Student: An arginine on a strand, just past two glycines, marks this site on (S)-ureidoglycine aminohydrolase cupin domain-containing protein from Actinomycetes.

The target sequence is: MSGTTIPEIVYDAAPETRELTVLGPRTSSLAGAPVESVHVLHRNPGGRSGIWECTPGRFDSARNGDTELMHFIAGAGTITTADGTVHDIRPGVVLVAPDGWRGTWDISETVRKVYTIWATSTE

The starting minibinder, 69 residues long, is: EQFPPGMTEAQRYKRALERAKELARKHGLDVSKLQDPKIYDAVFELFRIAMSEGLDEAYRVRVLKRLLN

Predicted complex (target, then binder):
């Protein structure tokens, strides 16, 4: 083997039960006091991947300068785009919120997702 | 407070870290705990979200006090 350092795989055998770092309840929520928690698995200049959890509540959300792929692994609720289009949240769902997307989350059972966020490379 | 338009992800992380350190020092918190990657990542996520969504300073301070104590 050459002397070149090979970066290692970031491995999580049980993302559904991984301990996350609590950020705390959102004070800007539209309803309830949803509590967000997060663990970043990997980051580089182009983006990051991680695990996020949020307890029940309703809050606005937007993408500004980046896009997010979300793979839901627990929970229930809806995501509604500002134009009124409703998308269900449940385990197994994949959503991609493109740069410029805005809408509202409405969480009825604590949601957990594995996500990847990447920056718009040009602007 | 929001990110200026056109920032790269690297610029966002740098700006968020700068703001987090500034706010932590203003409130007498020990920024050396940012050496712990778990704390560092959580603070970055907090400030990136806050700056992207315009969340208020009181929320950021409350979370910083919890993470850096």
């Amino acid at each position: 083997m050459s002397g070149t350092t090979i970066p290692e795989i970031v491995y999580d055998a049980a993302p559904e039960t991984r301990e996350l770092t609590v950020l705390g309840p959102r004070t800007s929520s539209l309803a309830g006091a949803p509590v967000e928690s997060v663990h970043v698995l990997h980051r580089n200049p182009g983006g990051r991947s991680g695990i996020w959890e949020c307890t029940p509540g309703r809050f606005d959300s937007a993408r500004n300068g980046d896009t997010e792929l979300m793979h839901f692994i627990a929970g229930a609720g809806t995501i509604t785009t500002a134009d009124g289009t409703v998308h269900d949240i449940r385990p197994g769902v994949v959503l991609v919120a493109p740069d410029g997307w805005r809408g509202t989350w409405d969480i009825s059972e604590t949601v957990r997702k594995v996500y990847t966020i990447w920056a718009t490379s040009t602007e | 407070e929001q990110f200026p338009p056109g920032m790269t992800e690297a610029q966002r992380y740098k700006r968020a870290l700068e703001r987090a350190k500034e706010l932590a020092r203003k409130h007498g918190l020990d920024v050396s705990k940012l050496q712990d990657p778990k704390i560092y990542d959580a603070v970055f996520e907090l400030f990136r979200i806050a700056m992207s969504e315009g969340l208020d300073e009181a929320y950021r301070v409350r979370v910083l006090k919890r993470l850096l104590n």

How are its variants judged?

Tutor: Every outcome comes from scoring the interface of a predicted structure, so neither structures nor binding are measured. Each variant is compared with the best design so far, the parent sequence.

Student: The start has no reliable pose, so no contacts can be assigned. What do the binder mutations Tyr13Asp and Glu45Tyr do?

Tutor: The ranking hardly moves. The binder's placement stays uncertain, and the start remains the parent sequence.

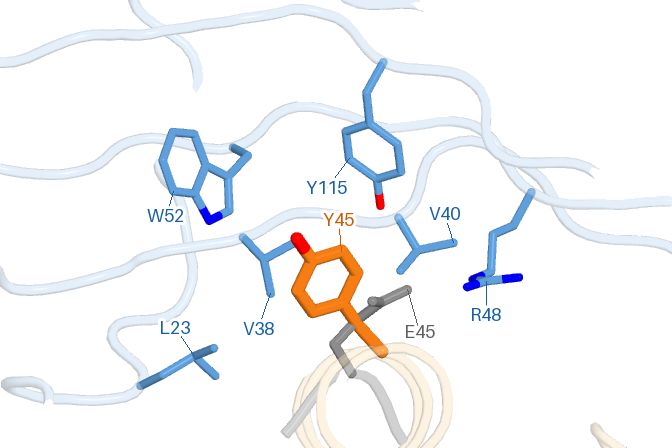
Glu45Tyr near target Val38, Arg48 and Tyr115, with the old side chain gray, the new one orange and target residues blue. In every panel, a dashed line is a polar contact in that particular model; the text goes by what most predictions agree on, which may be fewer bonds.

Student: What about Arg48Leu, in the binder's third helix?

Tutor: It is predicted to improve binding greatly and is carried forward. A credible pose appears, with binder Leu48 against the target's own Arg48, that strand arginine. The mutation probably removes repulsion between positive charges and offers nonpolar surface to the arginine's hydrocarbon stem.

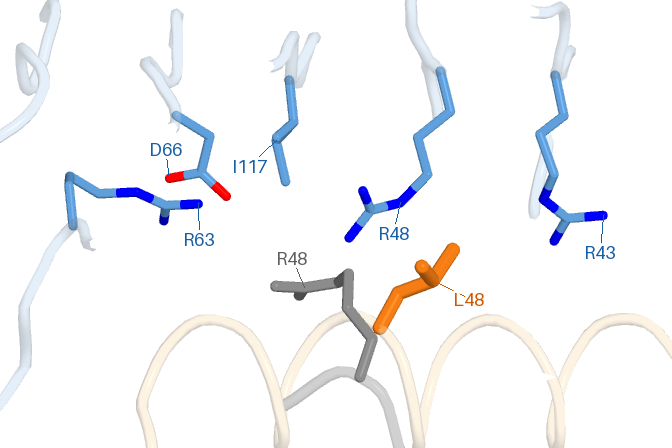
Arg48Leu among target Arg43, Arg48, Arg63 and Asp66.

Student: Binder Gln2 touches target Asn64, while Ser52 hydrogen-bonds to target Asp66 and, through its backbone, Asn64. How do Gln2Asn and Ser52His fare?

Tutor: They rank far lower. Asn2 has no lasting contact, and His52 meets target Arg63 and Asn64 but lacks the Asp66 bond. Histidine may be too bulky here, though either mutation could be responsible.

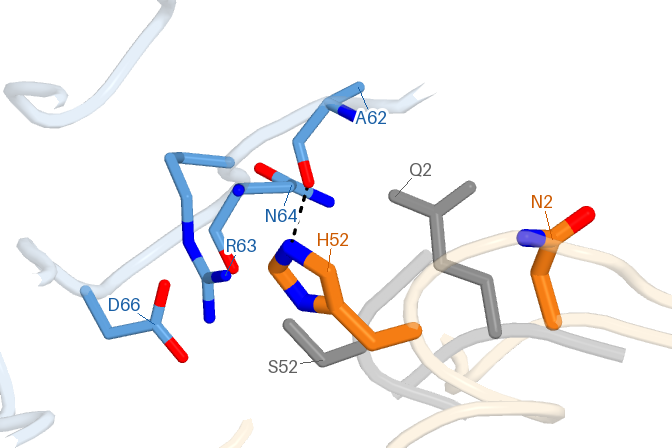
Ser52His and Gln2Asn with target Arg63, Asn64 and Asp66.

Student: And Gln2Leu with Arg66Ala? Binder Arg66 rests on target Val22 and hydrogen-bonds to its backbone.

Tutor: Predicted binding is about the same, so the parent sequence stays. Leu2 still touches target Asn64, while Ala66 has no stable partner, suggesting the Val22 contacts are dispensable.

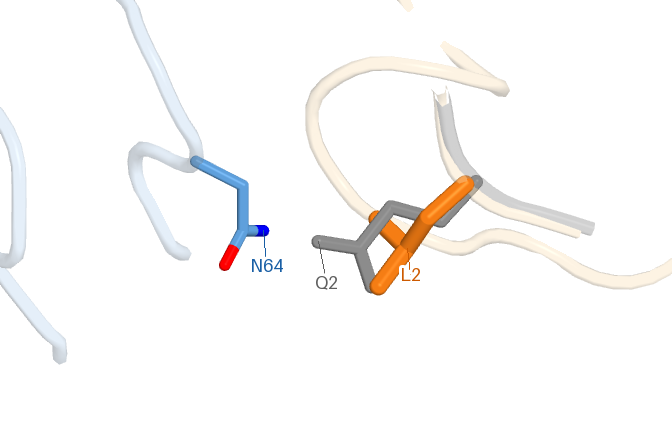
Gln2Leu beside target Asn64.

Student: Binder Leu48 touches target Arg48. Binder Tyr59 lies along target Pro25, Arg26 and Thr27, hydrogen-bonding to Glu36 and the Gly24 backbone. What of Leu48Glu with Tyr59Asp?

Tutor: This is a far poorer predicted binder, without a dependable pose. Both mutations trade packing surface for carboxylates, which are probably costly to bury, but their effects cannot be separated.

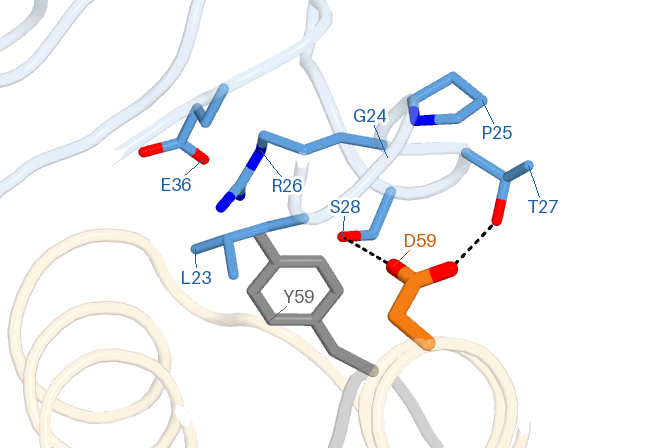
Tyr59Asp with target Pro25, Arg26, Thr27 and Glu36.

Student: Binder Glu9 forms a salt bridge with target Arg48, fits against Pro45, Gly46, Gly47 and Ala119, and hydrogen-bonds to the Ala119 backbone. Binder Ala10 grazes Pro45. What do Glu9Phe and Ala10Asp do?

Tutor: They are predicted to impair binding. Asp10 meets target Pro45, and Phe9 reaches Ile117 and Trp118 but makes neither polar link. The binder's opening loop also leaves target Asn64 and Ser121, perhaps displaced by the ring.

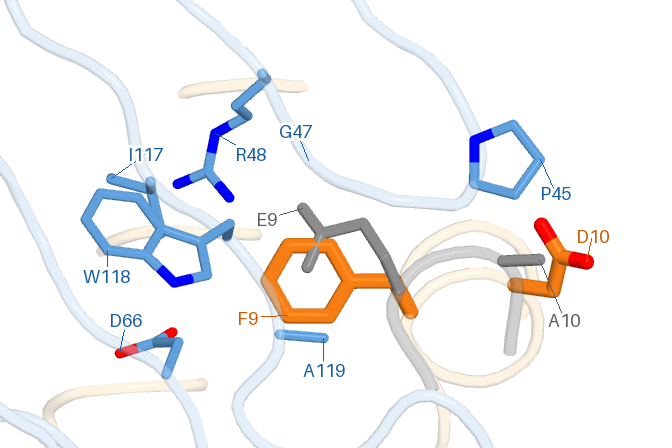
Glu9Phe and Ala10Asp with target Pro45, Arg48 and Trp118.

Student: Suppose Glu9Phe comes with Val63Ile, where the binder's valine touches target Leu23?

Tutor: That variant also ranks lower. Ile63 adds target Gly24, but Phe9 sits as before and the same loop contacts vanish. Suspicion falls on the shared phenylalanine, though it is not isolated.

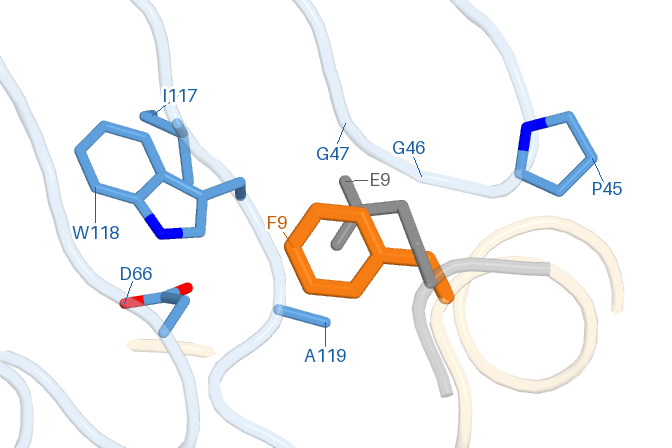
Glu9Phe near target Gly47, Ile117, Trp118 and Ala119.

Student: Binder Arg12, in the first helix, forms a salt bridge with target Asp66 and hydrogen-bonds to the Asn64 and Gly65 backbone. Binder Leu46 touches target Leu23. What about Arg12Ser with Leu46Lys?

Tutor: The pair is predicted to impair binding severely, and the pose becomes unreliable. Losing the salt bridge, placing a charge against target Leu23, or both could explain it.

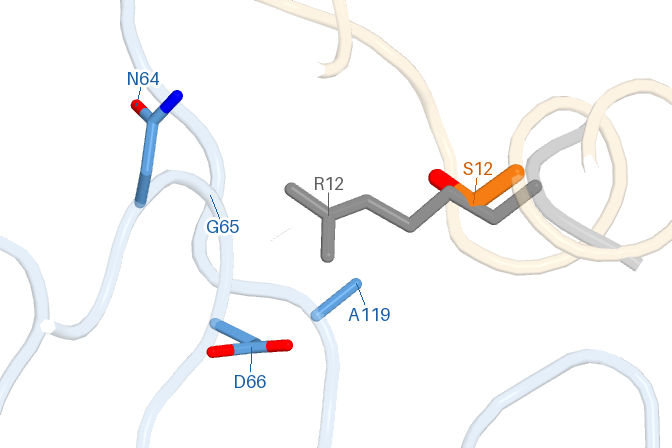
Arg12Ser with target Asn64, Gly65 and Asp66.

Student: And Glu9Leu alone, replacing the glutamate that pairs with target Arg48?

Tutor: It makes a poorer predicted binder. Leu9 touches target Gly46, Gly47 and Ala119, but the polar links go, as do the opening loop's contacts with Asn64 and Ser121. This spot, lined with backbone groups, seems ill suited to a large hydrophobic side chain.

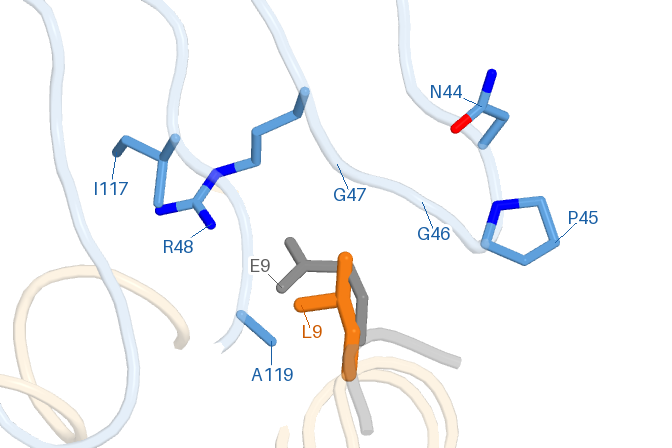
Glu9Leu with target Gly46, Gly47, Arg48 and Ala119.

Student: In that binder loop, Gln2 touches target Asn64 and Met7 brushes target Ala119 and Ser121. How do Gln2Leu and Met7Tyr compare?

Tutor: They rank about level with the parent sequence. Both new residues keep the old contacts, so these positions appear tolerant.

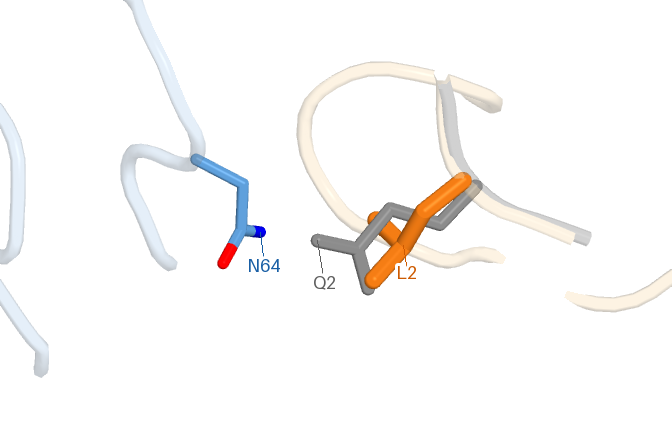
Gln2Leu next to target Asn64.

Student: What about Glu9Gln with Arg12Glu, changing the salt-bridge partners of target Arg48 and Asp66?

Tutor: That ranks lower. Gln9 hydrogen-bonds to the target's Gly46 backbone, but both salt bridges are gone and Glu12 finds no regular partner. Repulsion from target Asp66 is plausible, although neither mutation is isolated.

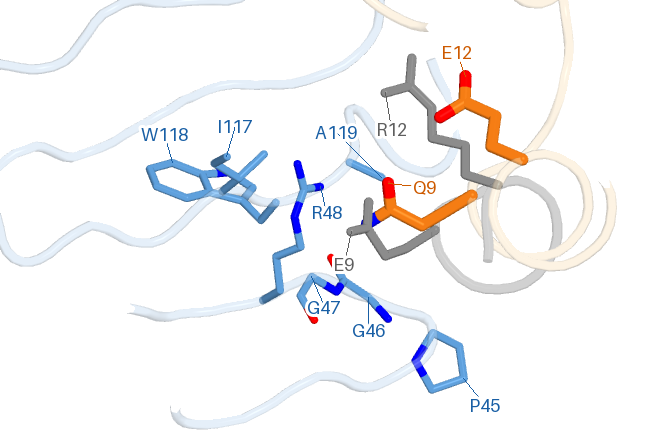
Glu9Gln and Arg12Glu with target Pro45, Gly46, Arg48 and Ala119.

Student: Binder Tyr13 lies against target Arg43 and Asn44, hydrogen-bonding to the Asn44 and Gly47 backbone, while Ser52 bonds to target Asn64 and Asp66. What do Tyr13Gln and Ser52Thr do?

Tutor: They give a better predicted binder, which becomes the parent sequence. Gln13 keeps target Arg43 and the Asn44 bond, and Thr52 keeps the Asp66 bond while meeting target Arg63. Binder Ala10 gains a backbone hydrogen bond with target Pro45. The first helix may settle closer there, but the credit belongs to the pair.

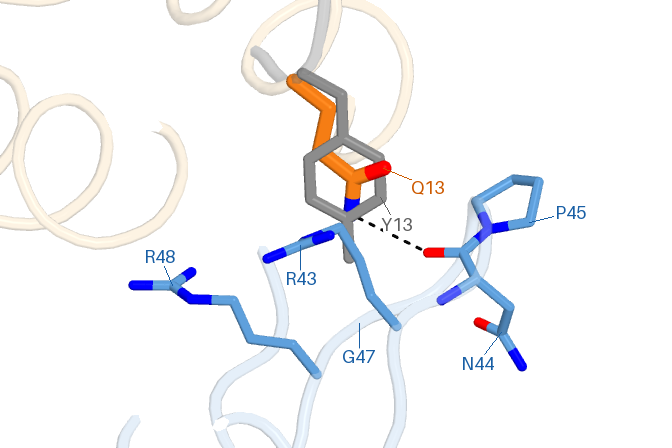
Tyr13Gln with target Arg43, Asn44 and Pro45.

Student: Binder Glu53 forms a salt bridge with target Arg26. How does Glu53Thr fare?

Tutor: It ranks far lower. Thr53 only skims target Ala62 and Asn64, and binder Leu55 also loses Arg26. The lost bridge may contribute, as may threonine's branched shape, which suits helices poorly.

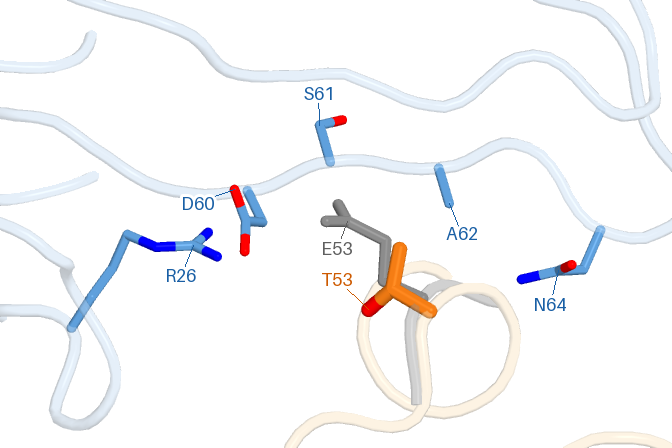
Glu53Thr with target Arg26, Ala62 and Asn64.

Student: In the binder's third helix, Phe44 rests on target Arg43 and Leu46 on target Leu23. What of Phe44Leu with Leu46Ala?

Tutor: Together they are predicted to improve binding, and both join the parent sequence. The smaller residues keep their partners. Binder Glu53 gains a hydrogen bond to target Ser61, though Thr52 loses its bond to Asp66 and Glu9 its bond to Ala119. Less bulk may let the helix seat better.

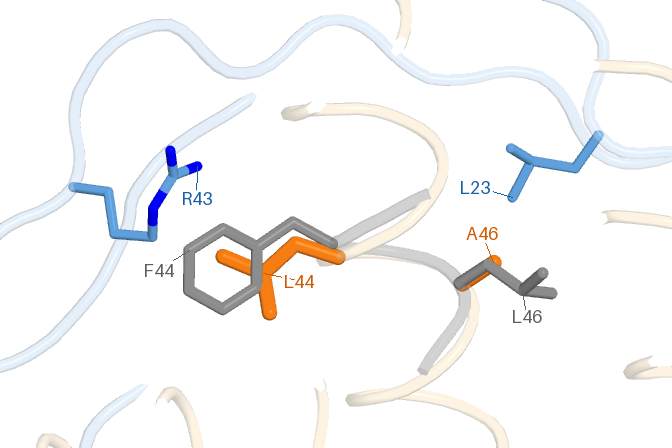
Phe44Leu and Leu46Ala with target Leu23 and Arg43.

Student: Binder Asp56, in a loop, hydrogen-bonds to target Thr27. What does Asp56Leu do?

Tutor: Predicted binding is essentially unchanged, so it is not kept. Leu56 leans on Thr27, and binder Tyr59 and Arg62 gain hydrogen bonds to that threonine, perhaps compensating.

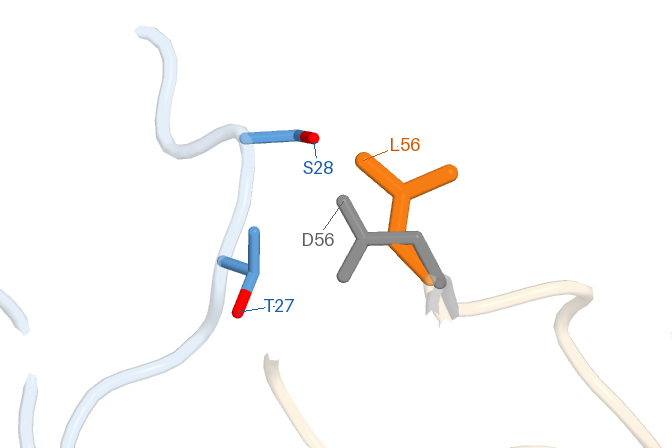
Asp56Leu beside target Thr27 and Ser28.

Student: And Leu17Asp with Glu53Asn? Binder Leu17 has no persistent target contact, while Glu53 now engages target Arg26 and Ser61.

Tutor: The variant ranks about the same. Asp17 stays off the interface, and Asn53 hydrogen-bonds to the target's Ala62 backbone. The Arg26 bridge therefore seems replaceable in this parent sequence, and threonine's trouble may have been its shape or its lack of a substitute bond.

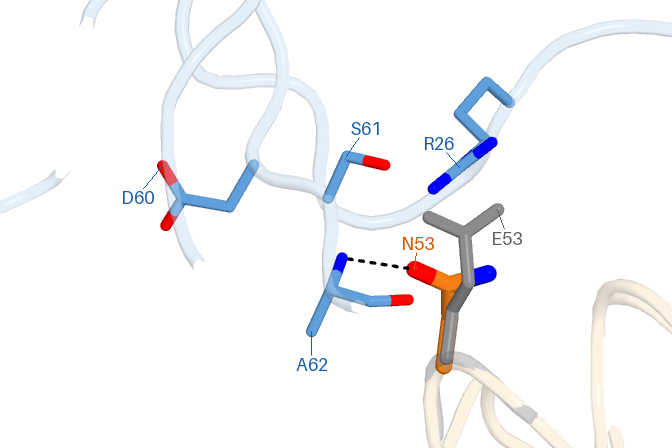
Glu53Asn with target Arg26, Ser61 and Ala62.

Student: What if Met7Tyr and Val63Ile come together? The methionine grazes target Ala119 and Ser121, and the valine touches target Leu23.

Tutor: There is little change in rank. Both replacements keep those contacts, so the extra bulk apparently adds nothing.

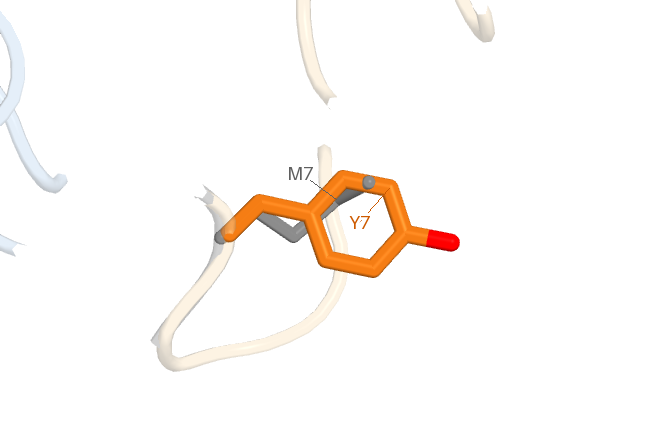
Met7Tyr, with no target residue close enough to be drawn.

Student: Binder Glu9 still pairs with target Arg48, and binder Arg66 lies on target Val22 and Leu23. How do Glu9Ser and Arg66His fare?

Tutor: They make a comparable predicted binder, and the parent sequence stands. Ser9 hydrogen-bonds to the target backbone at Gly46 and Ala119, and His66 does so at Val22. A small polar residue can apparently make up for the missing salt bridge.

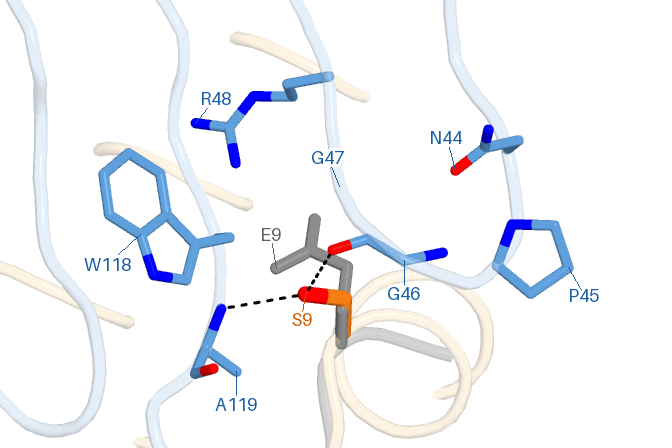
Glu9Ser with target Gly46, Arg48 and Ala119.

Student: Which design is best overall?

Tutor: The one carrying Tyr13Gln, Phe44Leu, Leu46Ala, Arg48Leu and Ser52Thr. It ranks far higher than the start and has a confidently predicted interface.

Its sequence is: EQFPPGMTEAQRQKRALERAKELARKHGLDVSKLQDPKIYDAVLEAFLIAMTEGLDEAYRVRVLKRLLN

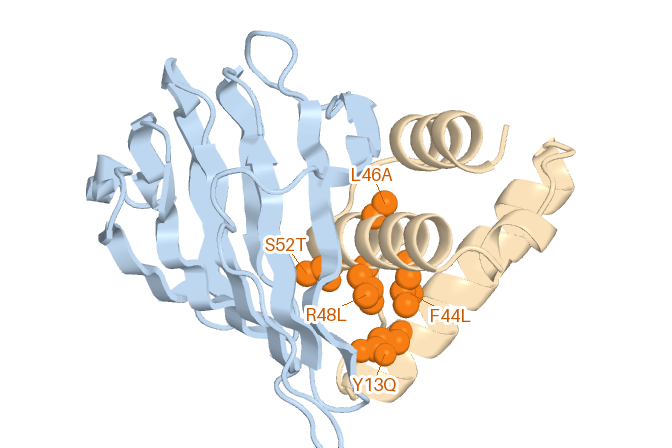
The whole final complex, with the target pale blue, the binder pale orange and side chains that differ from the start as orange spheres.

Student: So what does this target want from a binder?

Tutor: Most clearly, the predictions favor leucine over a charged residue at binder position 48, facing target Arg48. Around it, binder Glu9 and Glu45 pair with that arginine, Asp41 with target Arg43, and Arg12 with target Asp66. Positions 9 and 53 suit polar side chains that find a partner: glutamate or serine at 9, and glutamate or asparagine at 53. Binder Ala46 and Val63 cover target Leu23, while Tyr59 spans target Arg26 and Glu36. Gln13 with Thr52, and Leu44 with Ala46, are favored as pairs.

The predictions disfavor large hydrophobic residues at 9 and threonine at 53. On the less certain evidence of paired mutations, they also argue against histidine at 52, lysine at 46, aspartate at 59 and giving up Arg12.